# Reading a Binding Surface: An Antibody Fv Against an Anti-Sigma Factor Antagonist

The surface covered here is a mixed one. Helices supply a greasy patch edged with positive charge, and neighbouring loops add small residues and exposed backbone. It belongs to an anti-sigma factor antagonist from Paracoccaceae, and the binder is an antibody Fv, a heavy-chain and a light-chain variable domain. The structures and the effects on binding reported below all come from computation, the latter from an interface score, and none has been measured.

Target sequence: MNLTVTSDTCKTVVKIEDRRLDAAISTRFKDRMRQIVSKCKNQVTLDMRQVDFMDSSGLGAMIAVHKAMPAGVPLILSGLTPNVGRVFKLTRMDTVFVIEDSSDLKREAG

Starting design: VH: QVQLQQWGAGLLKPSETLSLTCAVYGGSISDDSWSWIRQPPGKGLEWIGEIRDGEDTNYNPSLKSRVTISVDTSKNQFSLKLSSVTAADTAVYYCARLPGGRSPKGLPNWGQGTLVTVSS VL: DVVMTQSPLSLPVTPGEPASISCRSSQSILDEWGISRLDWYLQKPGQSPQLLIYLDSRRASGVPDRFSGSGSGTDFTLKISRVEAEDVGVYYCMQVSPESGTFGQGTKVEIK

Predicted structure:
């Protein structure tokens, strides 16, 4: 499980380097994200452009990260791939997470 | 900045069909969930229904037999029809975008409201 | 059908003091992922409702940090840490499920 963390002035970007967010890494991903976001005072962007698969364990970890966000600190999802975007739409998690460029979700509908 | 502007007839007779239209500016009707809400004078808010992603409708069970929400994607508008009205349907009607995940998110927005009066 | 019950229905307040509004659902609105889609709105006199809190505890953009929300699957609370005169109006909770939405009956907040 491999995350790249970059801070810029008033925001933090966390890039998920793994291609799969699944049961194999979901617990480690959740625990590391909790540590990262606990220190953030400003926006956190989760760059998911390399993630092309996510199962229910991965989604559960994403939800745990959402619940762990400090008050007033938004979590933004960026670069959803078509397969991952479909999971968010089918589970209605696109109404919970703030997703940058929702046109990715439209591509899944077609 | 999504903005909603609504219009329609404000005075109806019993048994007529209420028809309201809401135009969406600064966003696409084919994205998101778009709702109708009403408020009888001096009373609370009542959710009427929604249309999601331009096609999926959900209605308040108490109104479902009389409600139709539809879209016109070419005009970026959605509409409410409520059939067989009675005096109990007298209310201010709002169109609205309610909370949902839209990045980098805009505020939920409500139309200006339209008073619809059903005469006796 | 989910029924949302607010308490109190009328809340006279003194500016500078805290205030708290309760909202209870007739059944749990917690989804399979542990998320409660419970929103709070303020309708100021003569205006359309405006969003304060969504997903039971997330503050909407531009809403002052004196507003906070919390809750469990059936019991939800809106708190105002220090009431200001501009906070008067009617507060509504709303549950949003995949198939429906339901408002509470409202809590009128006014300066006493």
């Amino acid at each position: 499980m491999n995350l790249t963390v970059t801070s810029d002035t008033c925001k933090t970007v966390v890039k998920i380097e793994d291609r799969r967010l699944d049961a194999a890494i979901s617990t480690r991903f959740k625990d590391r994200m909790r540590q990262i976001v606990s220190k953030c005072k400003n926006q956190v962007t989760l760059d998911m452009r390399q993630v092309d698969f996510m199962d229910s364990s991965g989604l559960g970890a994403m939800i745990a990260v959402h619940k762990a966000m400090p008050a007033g600190v938004p979590l933004i999802l960026s670069g959803l791939t078509p397969n991952v975007g479909r999971v968010f739409k089918l589970t209605r998690m696109d109404t919970v997470f703030v997703i940058e460029d929702s046109s990715d979700l439209k591509r899944e509908a077609g | 900045q999504v903005q909603l502007q609504q219009w329609g007839a404000g005075l109806l007779k019993p048994s007529e069909t209420l028809s309201l239209t809401c135009a969406v500016y600064g966003g696409s009707i084919s994205d998101d969930s778009w709702s109708w809400i009403r408020q009888p004078p001096g009373k609370g808010l009542e959710w009427i229904g929604e249309i999601r992603d331009g096609e999926d409708t959900n209605y308040n069970p108490s109104l479902k037999s009389r409600v139709t929400i539809s879209v016109d994607t070419s005009k970026n508008q959605f509409s409410l029809k409520l059939s067989s009205v009675t005096a109990a349907d007298t209310a201010v009607y709002y169109c609205a975008r309610l909370p949902g995940g839209r990045s980098p998110k805009g505020l939920p927005n409500w139309g200006q409201g339209t008073l619809v009066t059903v005469s006796s | 059908d989910v029924v949302m019950t607010q308490s109190p229905l009328s809340l006279p307040v003194t500016p500078g003091e805290p205030a708290s509004i309760s909202c209870r659902s007739s059944q749990s609105i917690l989804d399979e992922w542990g998320i409660s889609r419970l929103d709070w709105y303020l309708q100021k006199p003569g205006q359309s409702p405006q969003l304060l809190i969504y997903l039971d505890s997330r503050r909407a953009s531009g809403v002052p940090d004196r507003f906070s929300g919390s809750g469990s699957g059936t019991d939800f609370t809106l708190k105002i840490s220090r009431v200001e005169a501009e906070d008067v109006g009617v507060y509504y909770c709303m549950q949003v499920s995949p198939e429906s939405g339901t408002f509470g009956q409202g809590t009128k907040v006014e300066i006493k």

Residues are numbered sequentially along each chain, not by an antibody scheme. In the starting model, light-chain Trp33 lies over the target's Ser56, Leu59, Gly60, Ile63 and Met93, while light-chain Ile35 and Leu55 rest against the target's Val96. Heavy-chain Asp53 forms a salt bridge with the target's Lys89. Heavy-chain Arg52 sits near the target's Arg92, a pairing of like charges. In each problem, one mutation is made to the working design, the best found so far.

## 1. Heavy-chain Gly100Ser

Heavy-chain Gly100, in CDR-H3, makes only slight contact with the target's Asp94 and Thr95. Is Gly100Ser tolerated without loss of affinity?

Prediction: Yes, tolerated, with affinity about unchanged. The working design stays as it is. Ser100 grazes the same two target residues, and such a small polar side chain probably adds too little to matter.

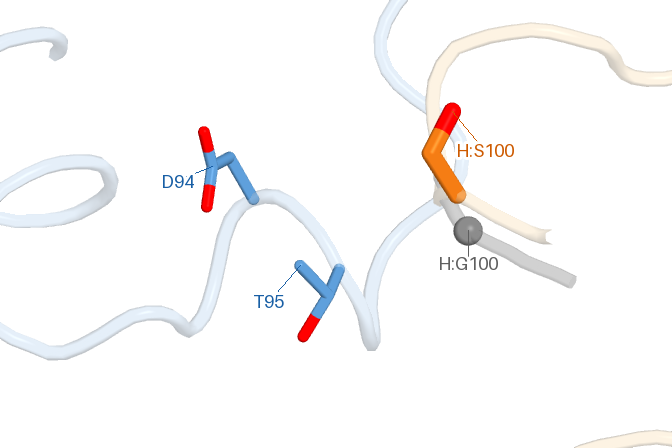
Close-up of heavy-chain Gly100Ser with the target's Asp94 and Thr95; the old side chain is gray, the new one orange and the target's residues blue. Here and below, any dashes link polar atoms that lie close in one sampled model; a bond that most other predictions lack is treated as absent in the text.

## 2. Light-chain Asp31Leu

Light-chain Asp31, in CDR-L1, lightly brushes the target's Met93. Is it true, as my colleague thinks, that the Asp31Leu variant binds the target more poorly than the working design? I would value your opinion.

Prediction: Yes, your colleague is right; binding is expected to be weaker. The mutation is not kept. The model gives no reliable placement for Leu31, and Asp31's faint contact does not explain the drop.

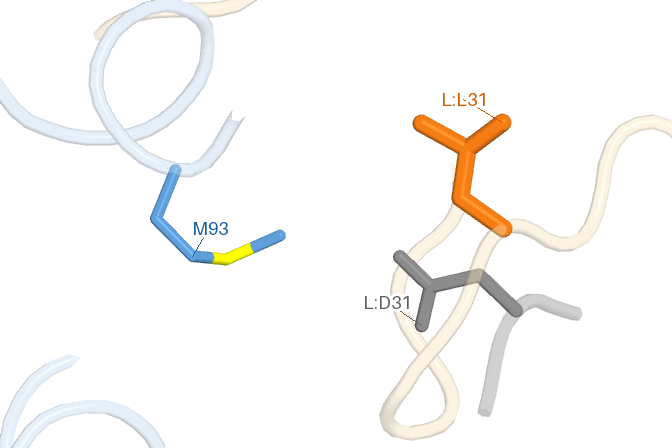
Close-up of light-chain Asp31Leu with the target's Met93.

## 3. Light-chain Gly34Asn

Light-chain Gly34, in CDR-L1, uses its backbone to hydrogen-bond the target's Lys67. Is binding lost with Gly34Asn?

Prediction: No, it's preserved at about the same level. The working design does not change. Asn34 keeps the hydrogen bond to Lys67, which likely survives because it comes from the backbone rather than the side chain.

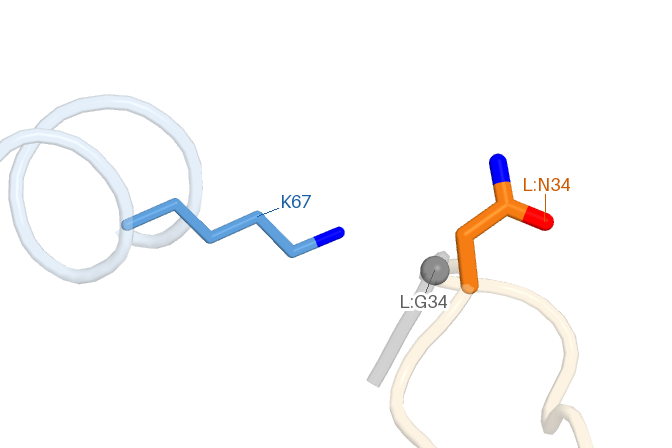
Close-up of light-chain Gly34Asn with the target's Lys67.

## 4. Light-chain Leu55Phe

Light-chain Leu55, in CDR-L2, nestles against the target's Val96, one greasy side chain on another. Is Leu55Phe tolerated without loss of affinity?

Prediction: No, affinity is lost, and by a large margin. Leu55 is retained. The modelled position of Phe55 is too uncertain to read contacts from. The ring is bulkier than leucine, so it may simply not fit.

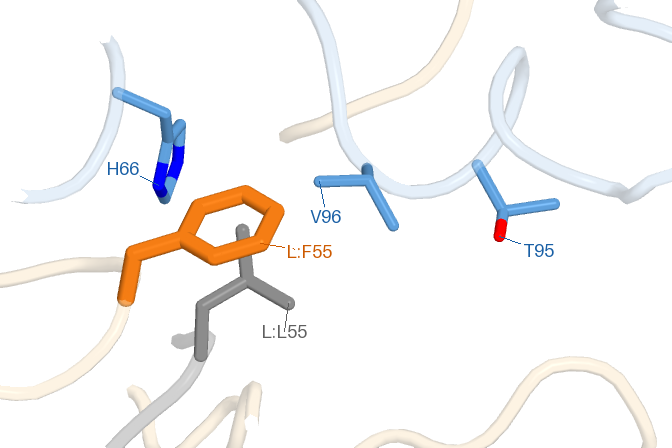
Close-up of light-chain Leu55Phe with the target's His66, Thr95 and Val96.

## 5. Light-chain Leu55Asn

The same light-chain Leu55, still against the target's Val96, now gives way to a polar side chain of similar size. Does Leu55Asn bind more poorly than the working design, as my colleague believes? I would be glad of your view.

Prediction: Yes, your colleague is right, and the expected loss is large. Leu55 stays. Again the model cannot place the new residue with confidence. Asparagine's polarity is probably a poor match for Val96.

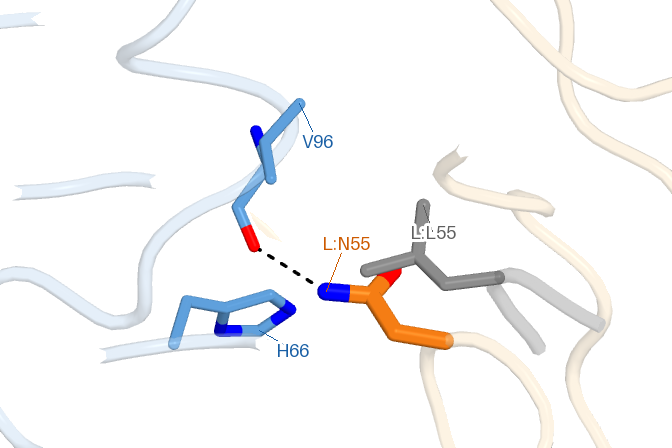
Close-up of light-chain Leu55Asn with the target's His66 and Val96.

## 6. Light-chain Leu55Met

Methionine keeps the greasy character of light-chain Leu55 at the target's Val96 but swaps a branched side chain for a flexible, unbranched one. Is binding lost with Leu55Met?

Prediction: Yes, binding declines, once more by a wide margin. The working design keeps Leu55. No trustworthy position emerges for Met55. With Phe and Asn also failing here, the site seems to need leucine's shape as well as its greasiness.

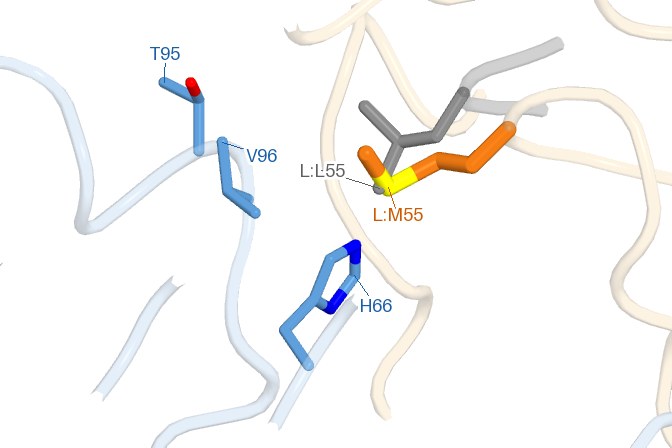
Close-up of light-chain Leu55Met with the target's His66, Thr95 and Val96.

## 7. Heavy-chain Gly101Arg

Heavy-chain Gly101, in CDR-H3, pairs backbone to backbone with the target's Asp94 through a hydrogen bond, and has no side chain to offer. Is Gly101Arg tolerated without loss of affinity?

Prediction: Yes, and affinity even improves, by a large margin. Gly101Arg is carried forward into the working design. Arg101 keeps the backbone hydrogen bond, adds a salt bridge with Asp94 and lies against the target's Ile99. Opposite charges meeting at Asp94 are a likely reason, though contacts also appear elsewhere: heavy-chain Pro104 reaches the target's Ile76, and light-chain Arg58 reaches its Met69 and Pro70.

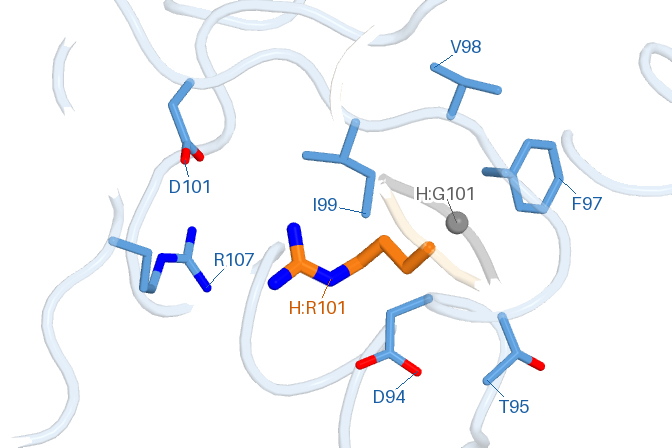
Close-up of heavy-chain Gly101Arg with the target's Asp94, Thr95, Phe97, Val98, Ile99, Asp101 and Arg107.

## 8. Heavy-chain Arg102Asp

Next along CDR-H3, heavy-chain Arg102 has only marginal contact with the target's Val98 and Ile99. Is my colleague correct that Arg102Asp binds more poorly than the working design? Your opinion would help.

Prediction: Yes, your colleague is right; a large loss is expected. Arg102 is kept. Asp102 only skims Val98, and light-chain Arg59 loses its contacts with the target's Ala71 and Gly72. The local contacts do not explain so large a drop, although reversing the charge may contribute.

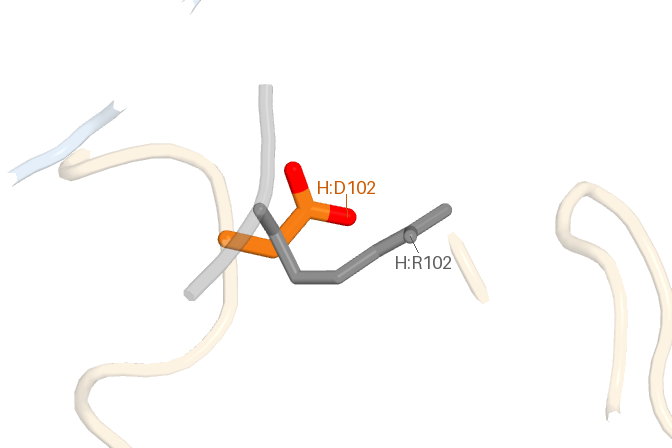
Close-up of heavy-chain Arg102Asp; no target residue is close enough to be drawn.

## 9. Light-chain Ile35Val

Light-chain Ile35, in CDR-L1, packs against the target's Val96. Valine is the same kind of side chain, one carbon shorter. Is binding lost with Ile35Val?

Prediction: Yes, binding declines, and the modelled loss is large. Ile35 remains. Val35 has only loose contact with the target's Ile63, Lys67 and Val96, so the smaller side chain probably fills the space less well.

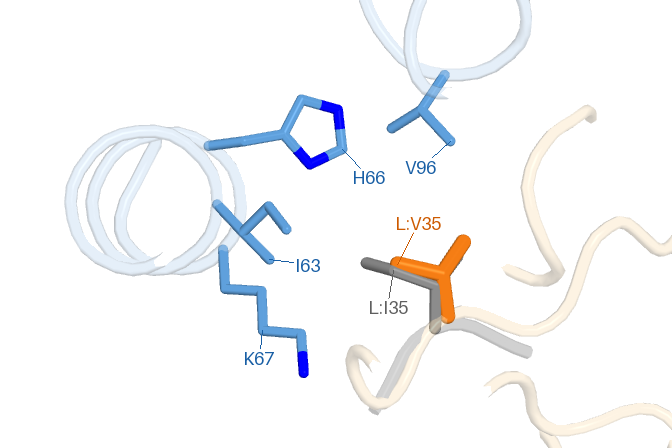
Close-up of light-chain Ile35Val with the target's Ile63, His66, Lys67 and Val96.

## 10. Heavy-chain Arg52Tyr

Heavy-chain Arg52, in CDR-H2, sits close to the target's Arg92, positive beside positive. Tyrosine removes that charge. Is Arg52Tyr tolerated without loss of affinity?

Prediction: No, affinity is lost, and heavily. Arg52 stays. Tyr52 finds no lasting contact with the target, and the whole binder shifts. Heavy-chain Lys105 gains contact with the target's Val98, but heavy-chain Pro104 leaves Ile76 and light-chain Arg59 leaves Ala71 and Gly72. Relieving the like charges does not pay here, and the contacts do not show why Arg52 matters.

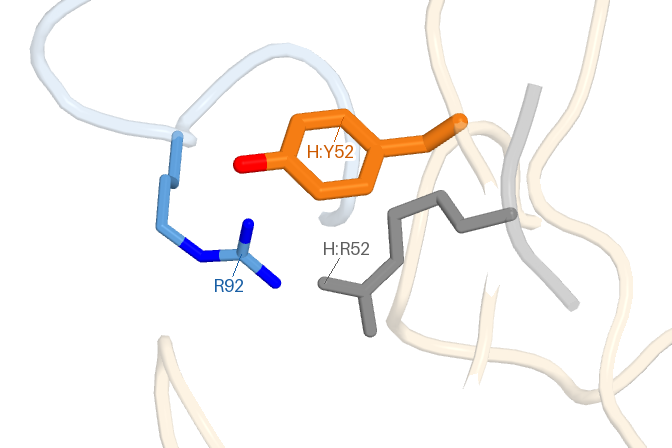
Close-up of heavy-chain Arg52Tyr with the target's Arg92.

## 11. Light-chain Trp33Asp

Light-chain Trp33, in CDR-L1, spreads over the target's Ser56, Leu59, Gly60, Ile63 and Met93, and its backbone hydrogen-bonds Lys67. My colleague thinks Trp33Asp binds the target more poorly than the working design. Is that so?

Prediction: Yes, your colleague is right, with a large loss expected. Trp33 is retained. The variant's pose is not dependable. A small, charged side chain likely cannot replace the broad greasy surface of tryptophan.

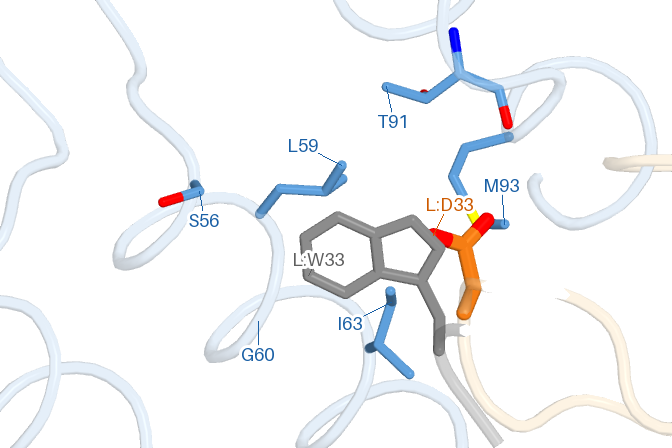
Close-up of light-chain Trp33Asp, laid onto the earlier design's pose, with the target's Ser56, Leu59, Gly60, Ile63, Thr91 and Met93.

## 12. Light-chain Ser57Phe

Light-chain Ser57, in CDR-L2, has just a glancing contact with the target's Ala71. Is binding lost with Ser57Phe?

Prediction: No, it's gained, by a clear margin. Ser57Phe joins Gly101Arg in the working design. Phe57 covers the target's His66, Lys67 and Ala71, and this larger aromatic surface probably outweighs contacts that disappear elsewhere, among them the backbone hydrogen bond from light-chain Trp33 to Lys67.

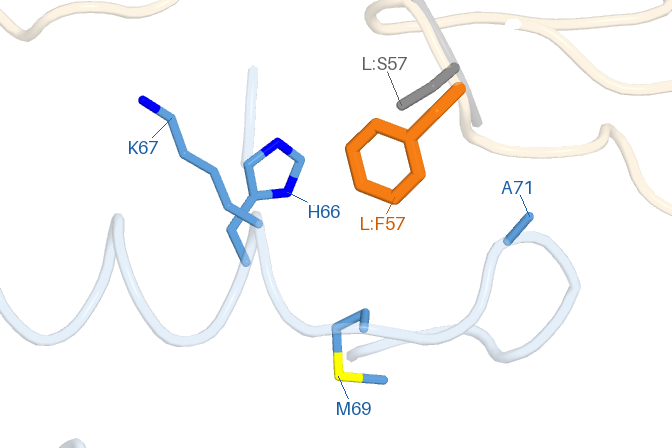
Close-up of light-chain Ser57Phe with the target's His66, Lys67, Met69 and Ala71.

## 13. Light-chain Phe57Leu

Light-chain Phe57 now rests on the target's His66, Lys67 and Ala71. Leucine is still greasy but has no ring. Is Phe57Leu tolerated without loss of affinity?

Prediction: No, affinity is lost, by a large margin. Phe57 stays. Leu57 holds no stable contact with the target, and light-chain Arg59 loses its backbone hydrogen bond with Ala71. The aromatic ring's reach is probably what leucine lacks.

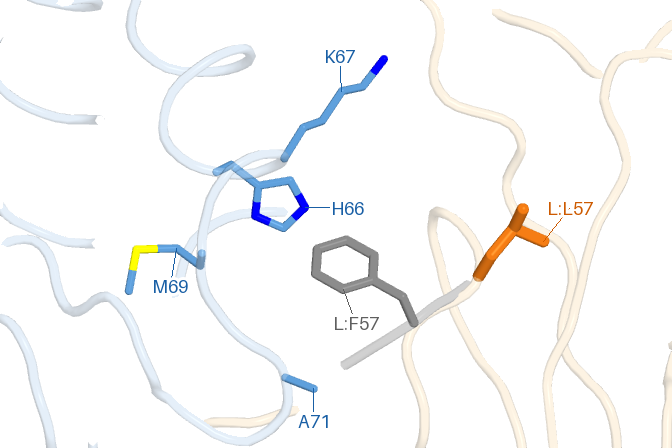
Close-up of light-chain Phe57Leu with the target's His66, Lys67, Met69 and Ala71.

## 14. Light-chain Arg58Pro

Light-chain Arg58, in CDR-L2, lies against the target's His66, and its side chain hydrogen-bonds the backbone of Val73. Would you agree with my colleague that Arg58Pro binds more poorly than the working design?

Prediction: Yes, your colleague is right; the expected loss is large. Arg58 is kept. Pro58 touches the target's Gly72 instead, the binder shifts, and light-chain Leu55 and Phe57 lose contacts with Val96, Lys67 and Ala71. Proline's side chain cannot hydrogen-bond, which probably contributes.

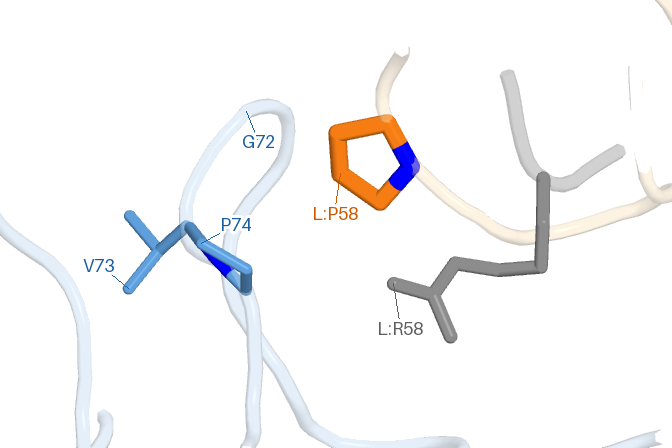
Close-up of light-chain Arg58Pro, with the old binder laid onto the new pose, and the target's Gly72, Val73 and Pro74.

## 15. Light-chain Trp33Thr

Light-chain Trp33 now covers the target's Ser56, Leu59, Ile63, Thr91 and Met93. Threonine is small but uncharged. Is binding lost with Trp33Thr?

Prediction: Yes, binding declines, and the modelled loss is large. Trp33 remains. The model offers no firm pose for the variant. Since Asp also fails here, lost aromatic bulk is a likelier common cause than charge.

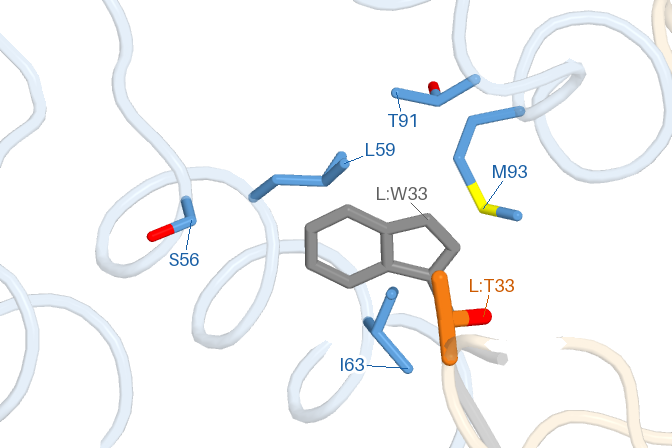
Close-up of light-chain Trp33Thr, laid onto the earlier design's pose, with the target's Ser56, Leu59, Ile63, Thr91 and Met93.

## 16. Heavy-chain Gly100Trp

Heavy-chain Gly100 makes slight contact with the target's Thr95. Tryptophan is the largest side chain available. Is Gly100Trp tolerated without loss of affinity?

Prediction: Yes, tolerated, with affinity about unchanged. The mutation is not carried forward. Trp100 reaches the target's Arg92 and Thr95, and heavy-chain Arg102 gains contacts with Asp94 and Thr95. Why these bring no predicted benefit is not clear from the model.

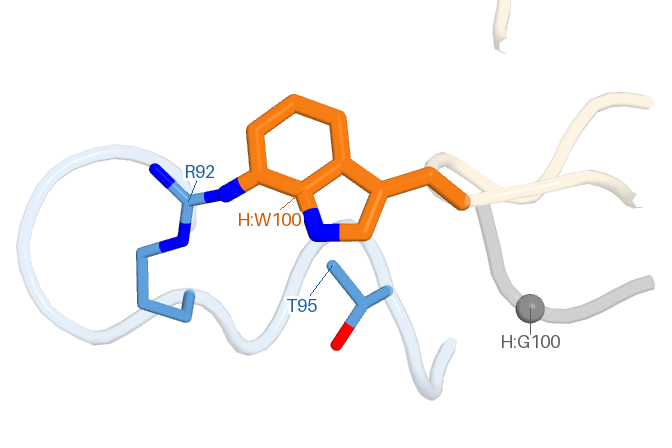
Close-up of heavy-chain Gly100Trp, with the old binder laid onto the new pose, and the target's Arg92 and Thr95.

## What this target wants from a binder

The best design overall carries heavy-chain Gly101Arg and light-chain Ser57Phe, and is predicted to bind far better than the starting design.

Final design: VH: QVQLQQWGAGLLKPSETLSLTCAVYGGSISDDSWSWIRQPPGKGLEWIGEIRDGEDTNYNPSLKSRVTISVDTSKNQFSLKLSSVTAADTAVYYCARLPGRRSPKGLPNWGQGTLVTVSS VL: DVVMTQSPLSLPVTPGEPASISCRSSQSILDEWGISRLDWYLQKPGQSPQLLIYLDFRRASGVPDRFSGSGSGTDFTLKISRVEAEDVGVYYCMQVSPESGTFGQGTKVEIK

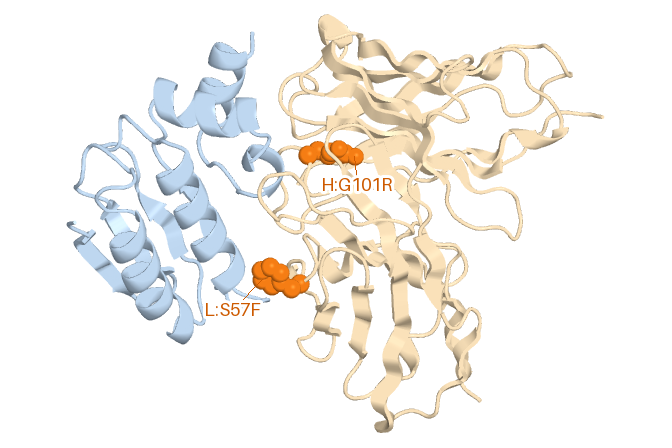
The whole final complex, target pale blue and binder pale orange, with the side chains that differ from the start as orange spheres.

The predictions favor a light chain that fills the greasy patch closely. Position 33 wants tryptophan's broad surface over the target's Leu59, Ile63 and Met93; both small replacements fail. Positions 35 and 55 want isoleucine and leucine, and even close relatives cost much. Position 57 favors phenylalanine over serine or leucine, against His66, Lys67 and Ala71. Position 58 favors arginine over proline, the only alternative tried.

On the heavy chain, position 101 favors arginine over glycine. Attraction to the target's Asp94 is a sensible explanation but a tentative one, because that salt bridge is not among the main contacts of the final model. Arginine is also preferred at 52 and 102, for reasons the contacts leave open. Heavy-chain position 100 and light-chain position 34 tolerate the changes tried, so they offer freedom rather than clear gain.

What to avoid, by these predictions, is trimming or reshaping the greasy light-chain contacts, putting an acid at heavy-chain 102, or assuming that added contacts always mean added affinity.